# Nanobody swaps at the surface of an Arthrobacter HPt domain protein

An aspartate on a helix, within reach of a loop near the N-terminus, was the distinguishing residue of this site on an HPt domain-containing protein from Arthrobacter. The binder was a nanobody (VHH). All structures and binding effects described here were computed rather than measured.

Target sequence: MQVLPLVDLAVLSELESQLNDPLPAKAFAGDYVAGFPERQLRLRDSVGGRDLPAALDAALSLRNASTMVGAARLAGLATDVLAAVGAADLETLRRLLPLVERCGLETVEDLRSGYLADAVIRLPQDRGGVSR

Starting nanobody: QVQLQESGGGLVQPGGSLRLSCAASGSIYSVSRMGWYRQAPGKQREQVATITSSGYTKYADSVKGRFTISRDNAKNTVYLQMNSLKPEDTAVYYCNALVYYSGGTSEDSWGQGTQVTVSS

Numbering ran sequentially along each chain, without an antibody scheme. The aspartate, target Asp110, accepted hydrogen bonds from Ser53 and Ser54 in the nanobody's CDR2. From the same loop, Tyr56 lay against the target and Lys58 formed a salt bridge with target Asp118. CDR1 and CDR3 met target Arg102, Glu106 and Glu109. Each mutant carried one nanobody swap and was compared with the incumbent, the best design up to that point.

## Threonine 52 to serine

Thr52 in CDR2 grazed target Asp110, Ser113 and Gly114. The swap was predicted to impair binding, and no reliable pose emerged. Serine keeps the hydroxyl but lacks the methyl group, which may have helped to shape the loop.

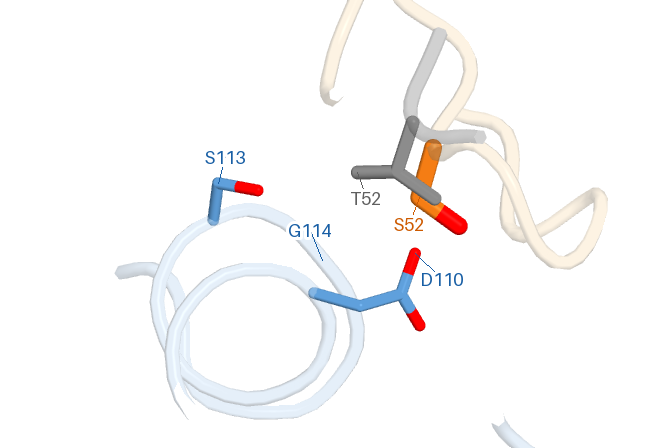
Threonine 52 to serine near target Asp110, Ser113 and Gly114, with the old side chain gray, the new one orange and target residues blue. Throughout, dashed lines are the polar contacts of just the one model drawn; the text goes by what most predictions agree on, which may be fewer bonds.

## Serine 54 to alanine

Ser54 packed against target Val7 and hydrogen-bonded to its backbone, while binding Asp110 through both side chain and backbone. The predicted effect of alanine was negative, and its pose was uncertain. Losing the hydroxyl probably removed a link between the target's loop and helix.

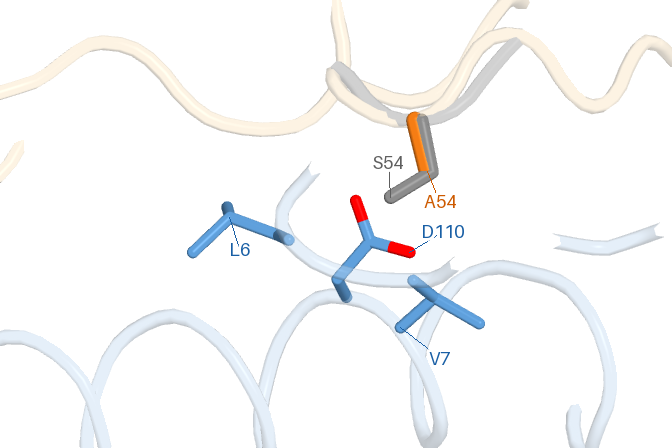
Serine 54 to alanine, overlaid on the earlier pose, with target Leu6, Val7 and Asp110.

## Glycine 55 to isoleucine

Gly55 in CDR2 made only marginal contact with target Leu9. Isoleucine was predicted to destabilize the complex and could not be docked with confidence. A branched side chain may have restricted a turn that relied on glycine's flexibility.

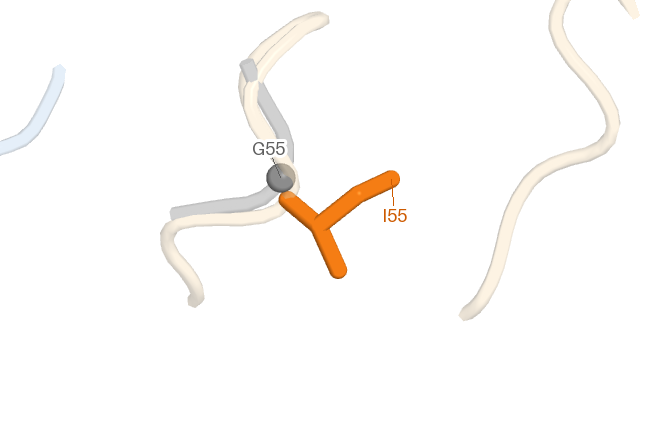
Glycine 55 to isoleucine, with no target residue near enough to draw.

## Glycine 55 to serine

This mutant placed a small polar residue at the same lightly contacting position. Binding was predicted to be impaired, again without a dependable pose. That such different side chains both fared worse suggested a backbone preference for glycine.

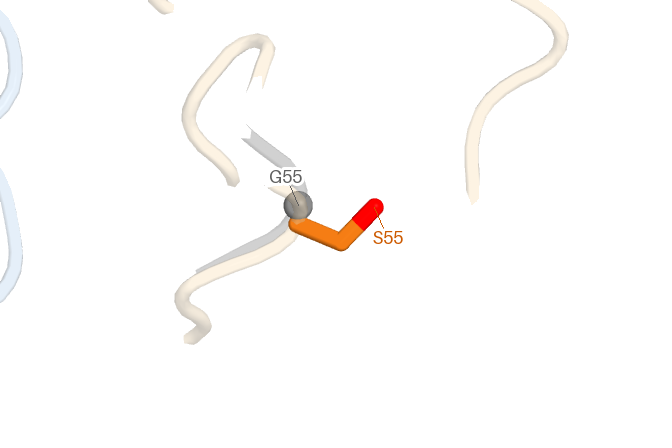
Glycine 55 to serine, with no target residue within drawing range.

## Tyrosine 56 to leucine

Tyr56 rested on target Leu9, Gly114 and Tyr115 and hydrogen-bonded to Asp118. Leucine had a negative predicted effect and left the pose unresolved. Although hydrophobic, it offered neither a hydroxyl nor the flat ring that probably suited a surface containing glycine.

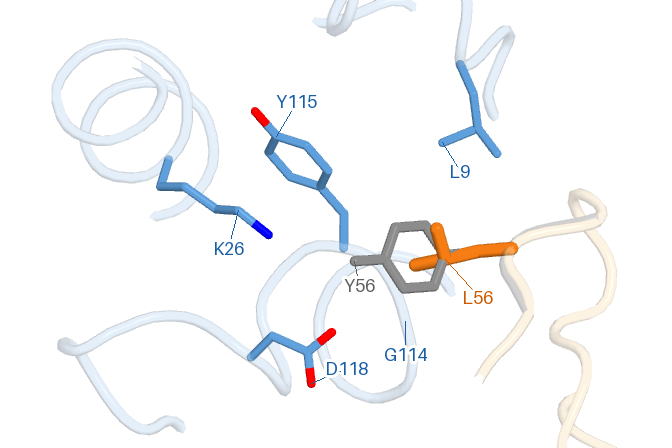
Tyrosine 56 to leucine, overlaid on the earlier pose, with target Leu9, Lys26, Gly114, Tyr115 and Asp118.

## Tyrosine 56 to glutamate

An acidic side chain replaced the same ring on the Leu9, Gly114 and Tyr115 patch. It was predicted to destabilize the complex, and no trustworthy pose was found. A carboxylate was probably ill suited to this largely nonpolar surface beside target Asp118.

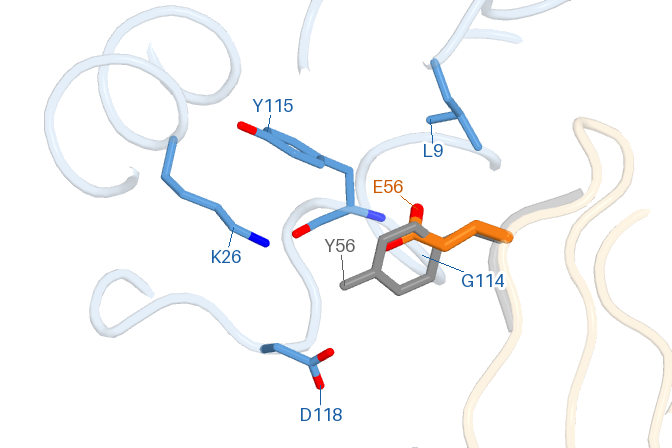
Tyrosine 56 to glutamate, superposed on the earlier pose, with target Leu9, Lys26, Gly114, Tyr115 and Asp118.

## Serine 53 to asparagine

Ser53 hydrogen-bonded to target Asp110 through its side chain and backbone. Asparagine was predicted to improve binding greatly, and this mutant became the incumbent. Asn53 kept the backbone bond, gave up the side-chain bond and packed against target Leu6. Its longer reach toward the N-terminal loop probably outweighed the lost bond.

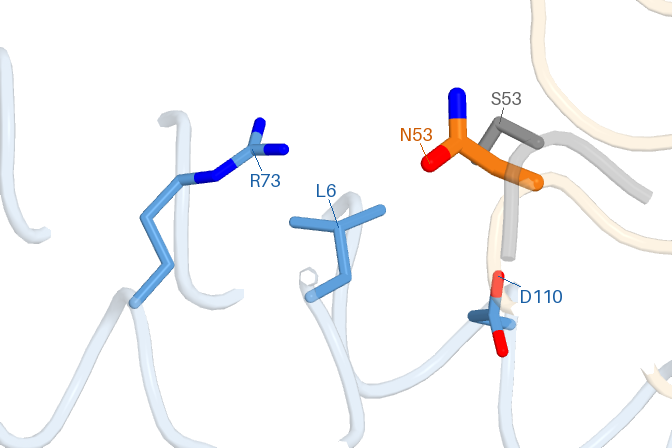
Serine 53 to asparagine, with target Leu6, Arg73 and Asp110.

## Threonine 57 to isoleucine

Thr57 in CDR2 had no persistent contact with the target. The predicted effect was neutral, so the incumbent stayed. The pose moved, but Ile57 likewise found no stable partner, consistent with a side chain contributing little to the interface.

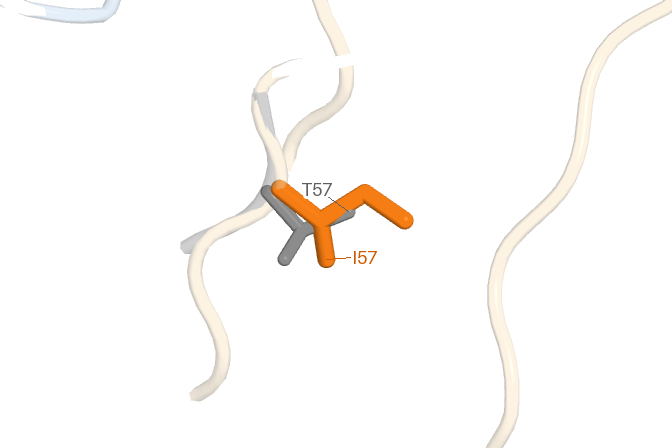
Threonine 57 to isoleucine, with no target residue close enough to show.

## Tyrosine 56 to tryptophan

In the Asn53 incumbent, Tyr56 still packed against target Leu9, Gly114 and Tyr115, though without a steady bond to Asp118. Tryptophan was predicted to impair binding. It touched the same residues from a shifted pose, so the larger ring may have displaced the nanobody without finding new partners.

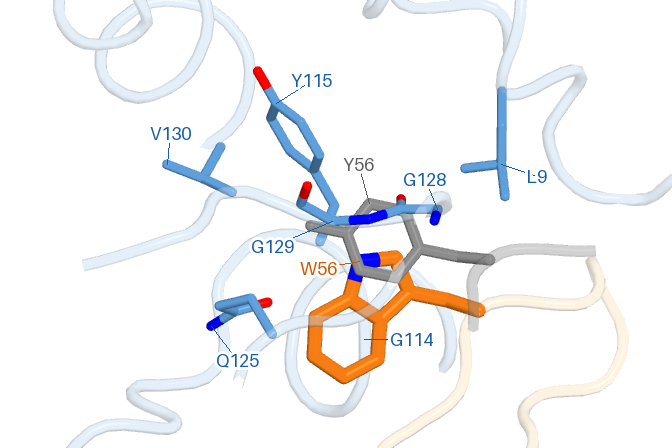
Tyrosine 56 to tryptophan, with target Leu9, Gly114, Tyr115, Gln125, Gly128, Gly129 and Val130.

## Serine 32 to lysine

Ser32 in CDR1 brushed target Glu109. The predicted effect of lysine was strongly negative, and the mutant had no convincing pose. Despite the complementary charge, a long side chain may not have fitted here.

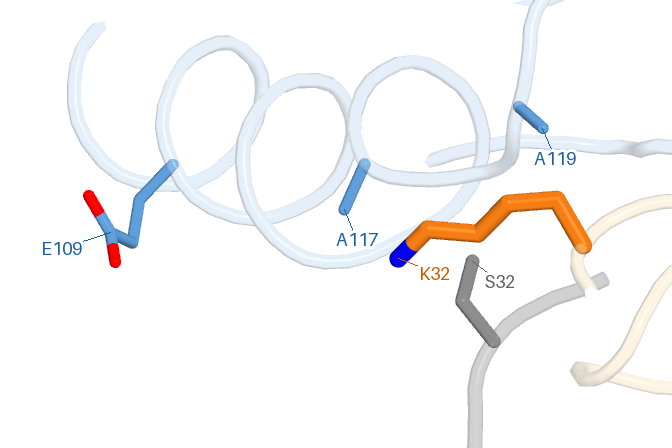
Serine 32 to lysine, with target Glu109, Ala117 and Ala119.

## Serine 54 to glycine

Ser54 still connected target Val7 and Asp110 in the incumbent. Removing its side chain was predicted to destabilize the complex. Gly54 retained only the backbone bond to Asp110. The pose shifted, and nanobody Thr52 gained a hydrogen bond to Asp110 and packing against Ser113, which apparently did not make up for the lost serine contacts.

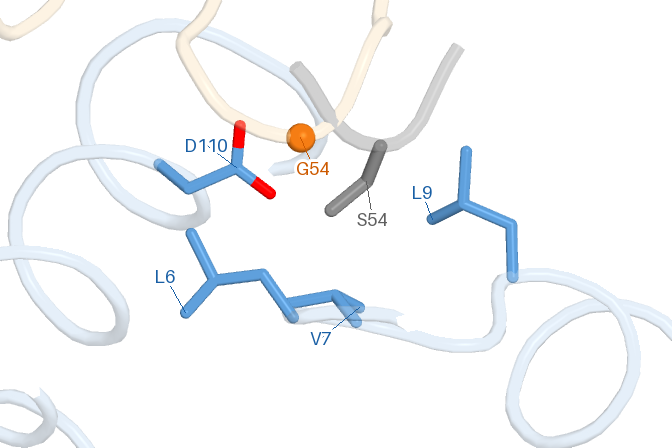
Serine 54 to glycine, with target Leu6, Val7, Leu9 and Asp110.

## Tyrosine 56 to phenylalanine

This swap removed only the hydroxyl from the ring lying on target Leu9, Gly114 and Tyr115. The predicted effect was negative. In an altered pose, Phe56 kept those partners and added Val7, Leu12 and Ile121. Nanobody Thr52 also hydrogen-bonded to target Asp110, and Thr57 paired backbone to backbone with target Val120. These broader contacts did not explain the result.

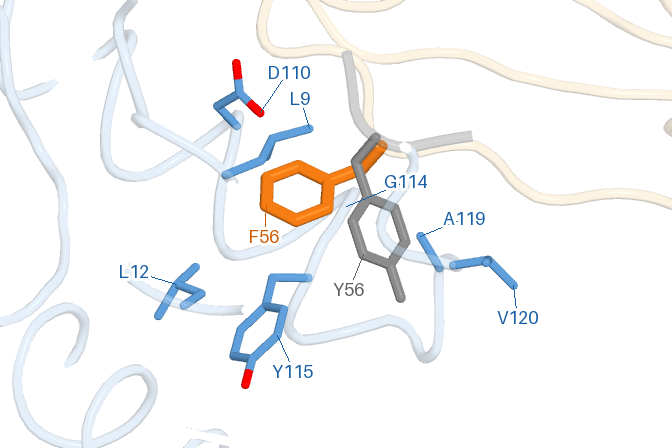
Tyrosine 56 to phenylalanine, with target Leu9, Leu12, Asp110, Gly114, Tyr115, Ala119 and Val120.

## Arginine 33 to asparagine

Arg33 in CDR1 touched target Ser113 only lightly. The swap was predicted to impair binding severely, even though Asn33 formed a hydrogen bond to Ser113. The contacts did not account for this, but arginine's charge may have mattered near the acidic helix.

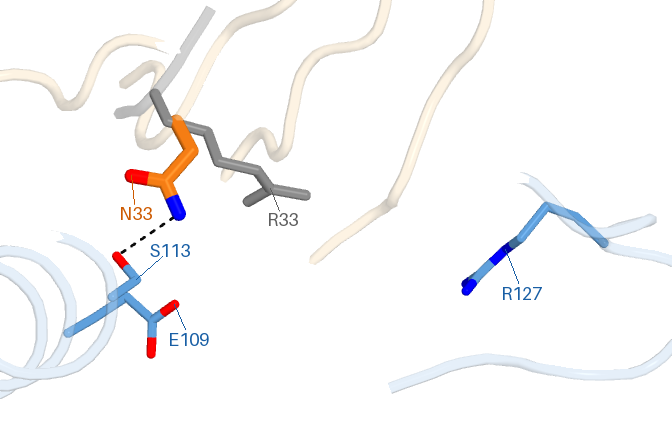
Arginine 33 to asparagine, with target Glu109, Ser113 and Arg127.

## Serine 54 to valine

Valine replaced the serine bridging target Val7 and Asp110. It was predicted to destabilize the complex markedly, and no credible pose remained. Like alanine and glycine, valine lacked the hydroxyl, and its branching may also have crowded the site.

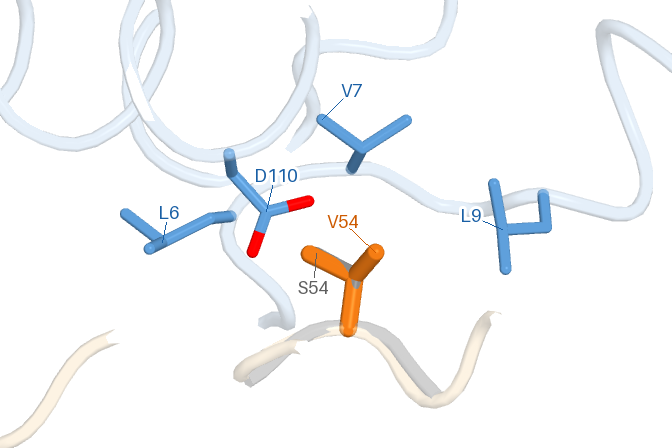
Serine 54 to valine, overlaid on the earlier pose, with target Leu6, Val7, Leu9 and Asp110.

## Serine 102 to glutamate

The backbone of nanobody Ser102, in CDR3, hydrogen-bonded to target Arg102. Glutamate had a positive predicted effect and was carried forward with Asn53. Glu102 lost that bond and made only glancing contact with the arginine, so direct contacts did not explain the gain. Longer-range charge attraction was one possibility.

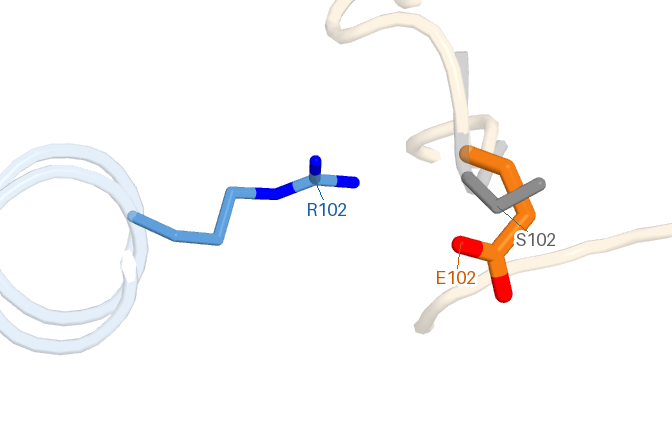
Serine 102 to glutamate on the nanobody, with target Arg102.

## Tyrosine 100 to leucine

Tyr100 in CDR3 packed against target Glu106. Leucine was predicted to stabilize the complex substantially, making this mutant the incumbent. Leu100 contacted target Leu105 as well as Glu106. In CDR1, Tyr29 gained a backbone hydrogen bond to target Arg102, Ser30 packed against Glu106, and Ser32 against Glu109. The smaller aliphatic side chain probably let both loops settle closer to the helix.

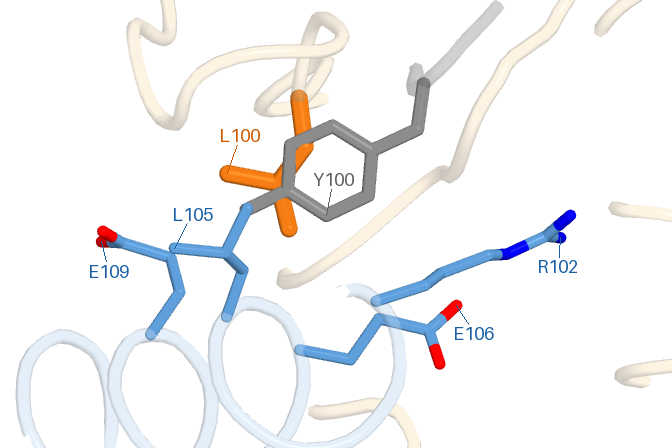
Tyrosine 100 to leucine, with target Arg102, Leu105, Glu106 and Glu109.

## The resulting design

The best design combined serine 53 to asparagine, serine 102 to glutamate and tyrosine 100 to leucine. It was predicted to bind far better than the starting nanobody, through a confidently modelled interface.

Final nanobody: QVQLQESGGGLVQPGGSLRLSCAASGSIYSVSRMGWYRQAPGKQREQVATITNSGYTKYADSVKGRFTISRDNAKNTVYLQMNSLKPEDTAVYYCNALVLYEGGTSEDSWGQGTQVTVSS

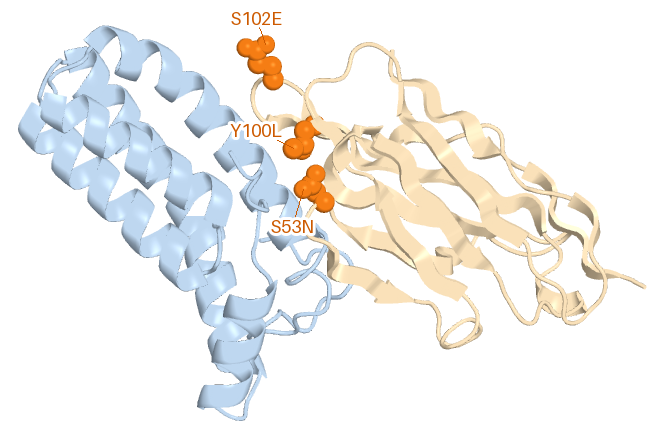
The final complex, with the target pale blue, the nanobody pale orange and the side chains that differ from the start as orange spheres.

## What the predictions favored

Around target Asp110, the predictions favored a small hydroxyl side chain at nanobody position 54, linking the aspartate to Val7, and asparagine at 53, reaching Leu6. The Leu9, Gly114 and Tyr115 patch preferred tyrosine at 56 over every alternative tried, including other aromatics. Thr52 and Gly55 were best retained despite their slight contacts.

Along the helix, the predictions favored leucine at nanobody position 100 against target Leu105 and Glu106, and glutamate at 102 near target Arg102. Serine suited position 32 beside Glu109, and arginine suited 33 beside Ser113. Nanobody Tyr29, Ser30 and Leu98 also supported this face but were not varied.

The changes to avoid were loss of the hydroxyl at 54, a side chain at 55, replacement of Tyr56, lysine at 32 and asparagine at 33. Neither an extra hydrogen bond nor broader packing was enough by itself to improve predicted binding.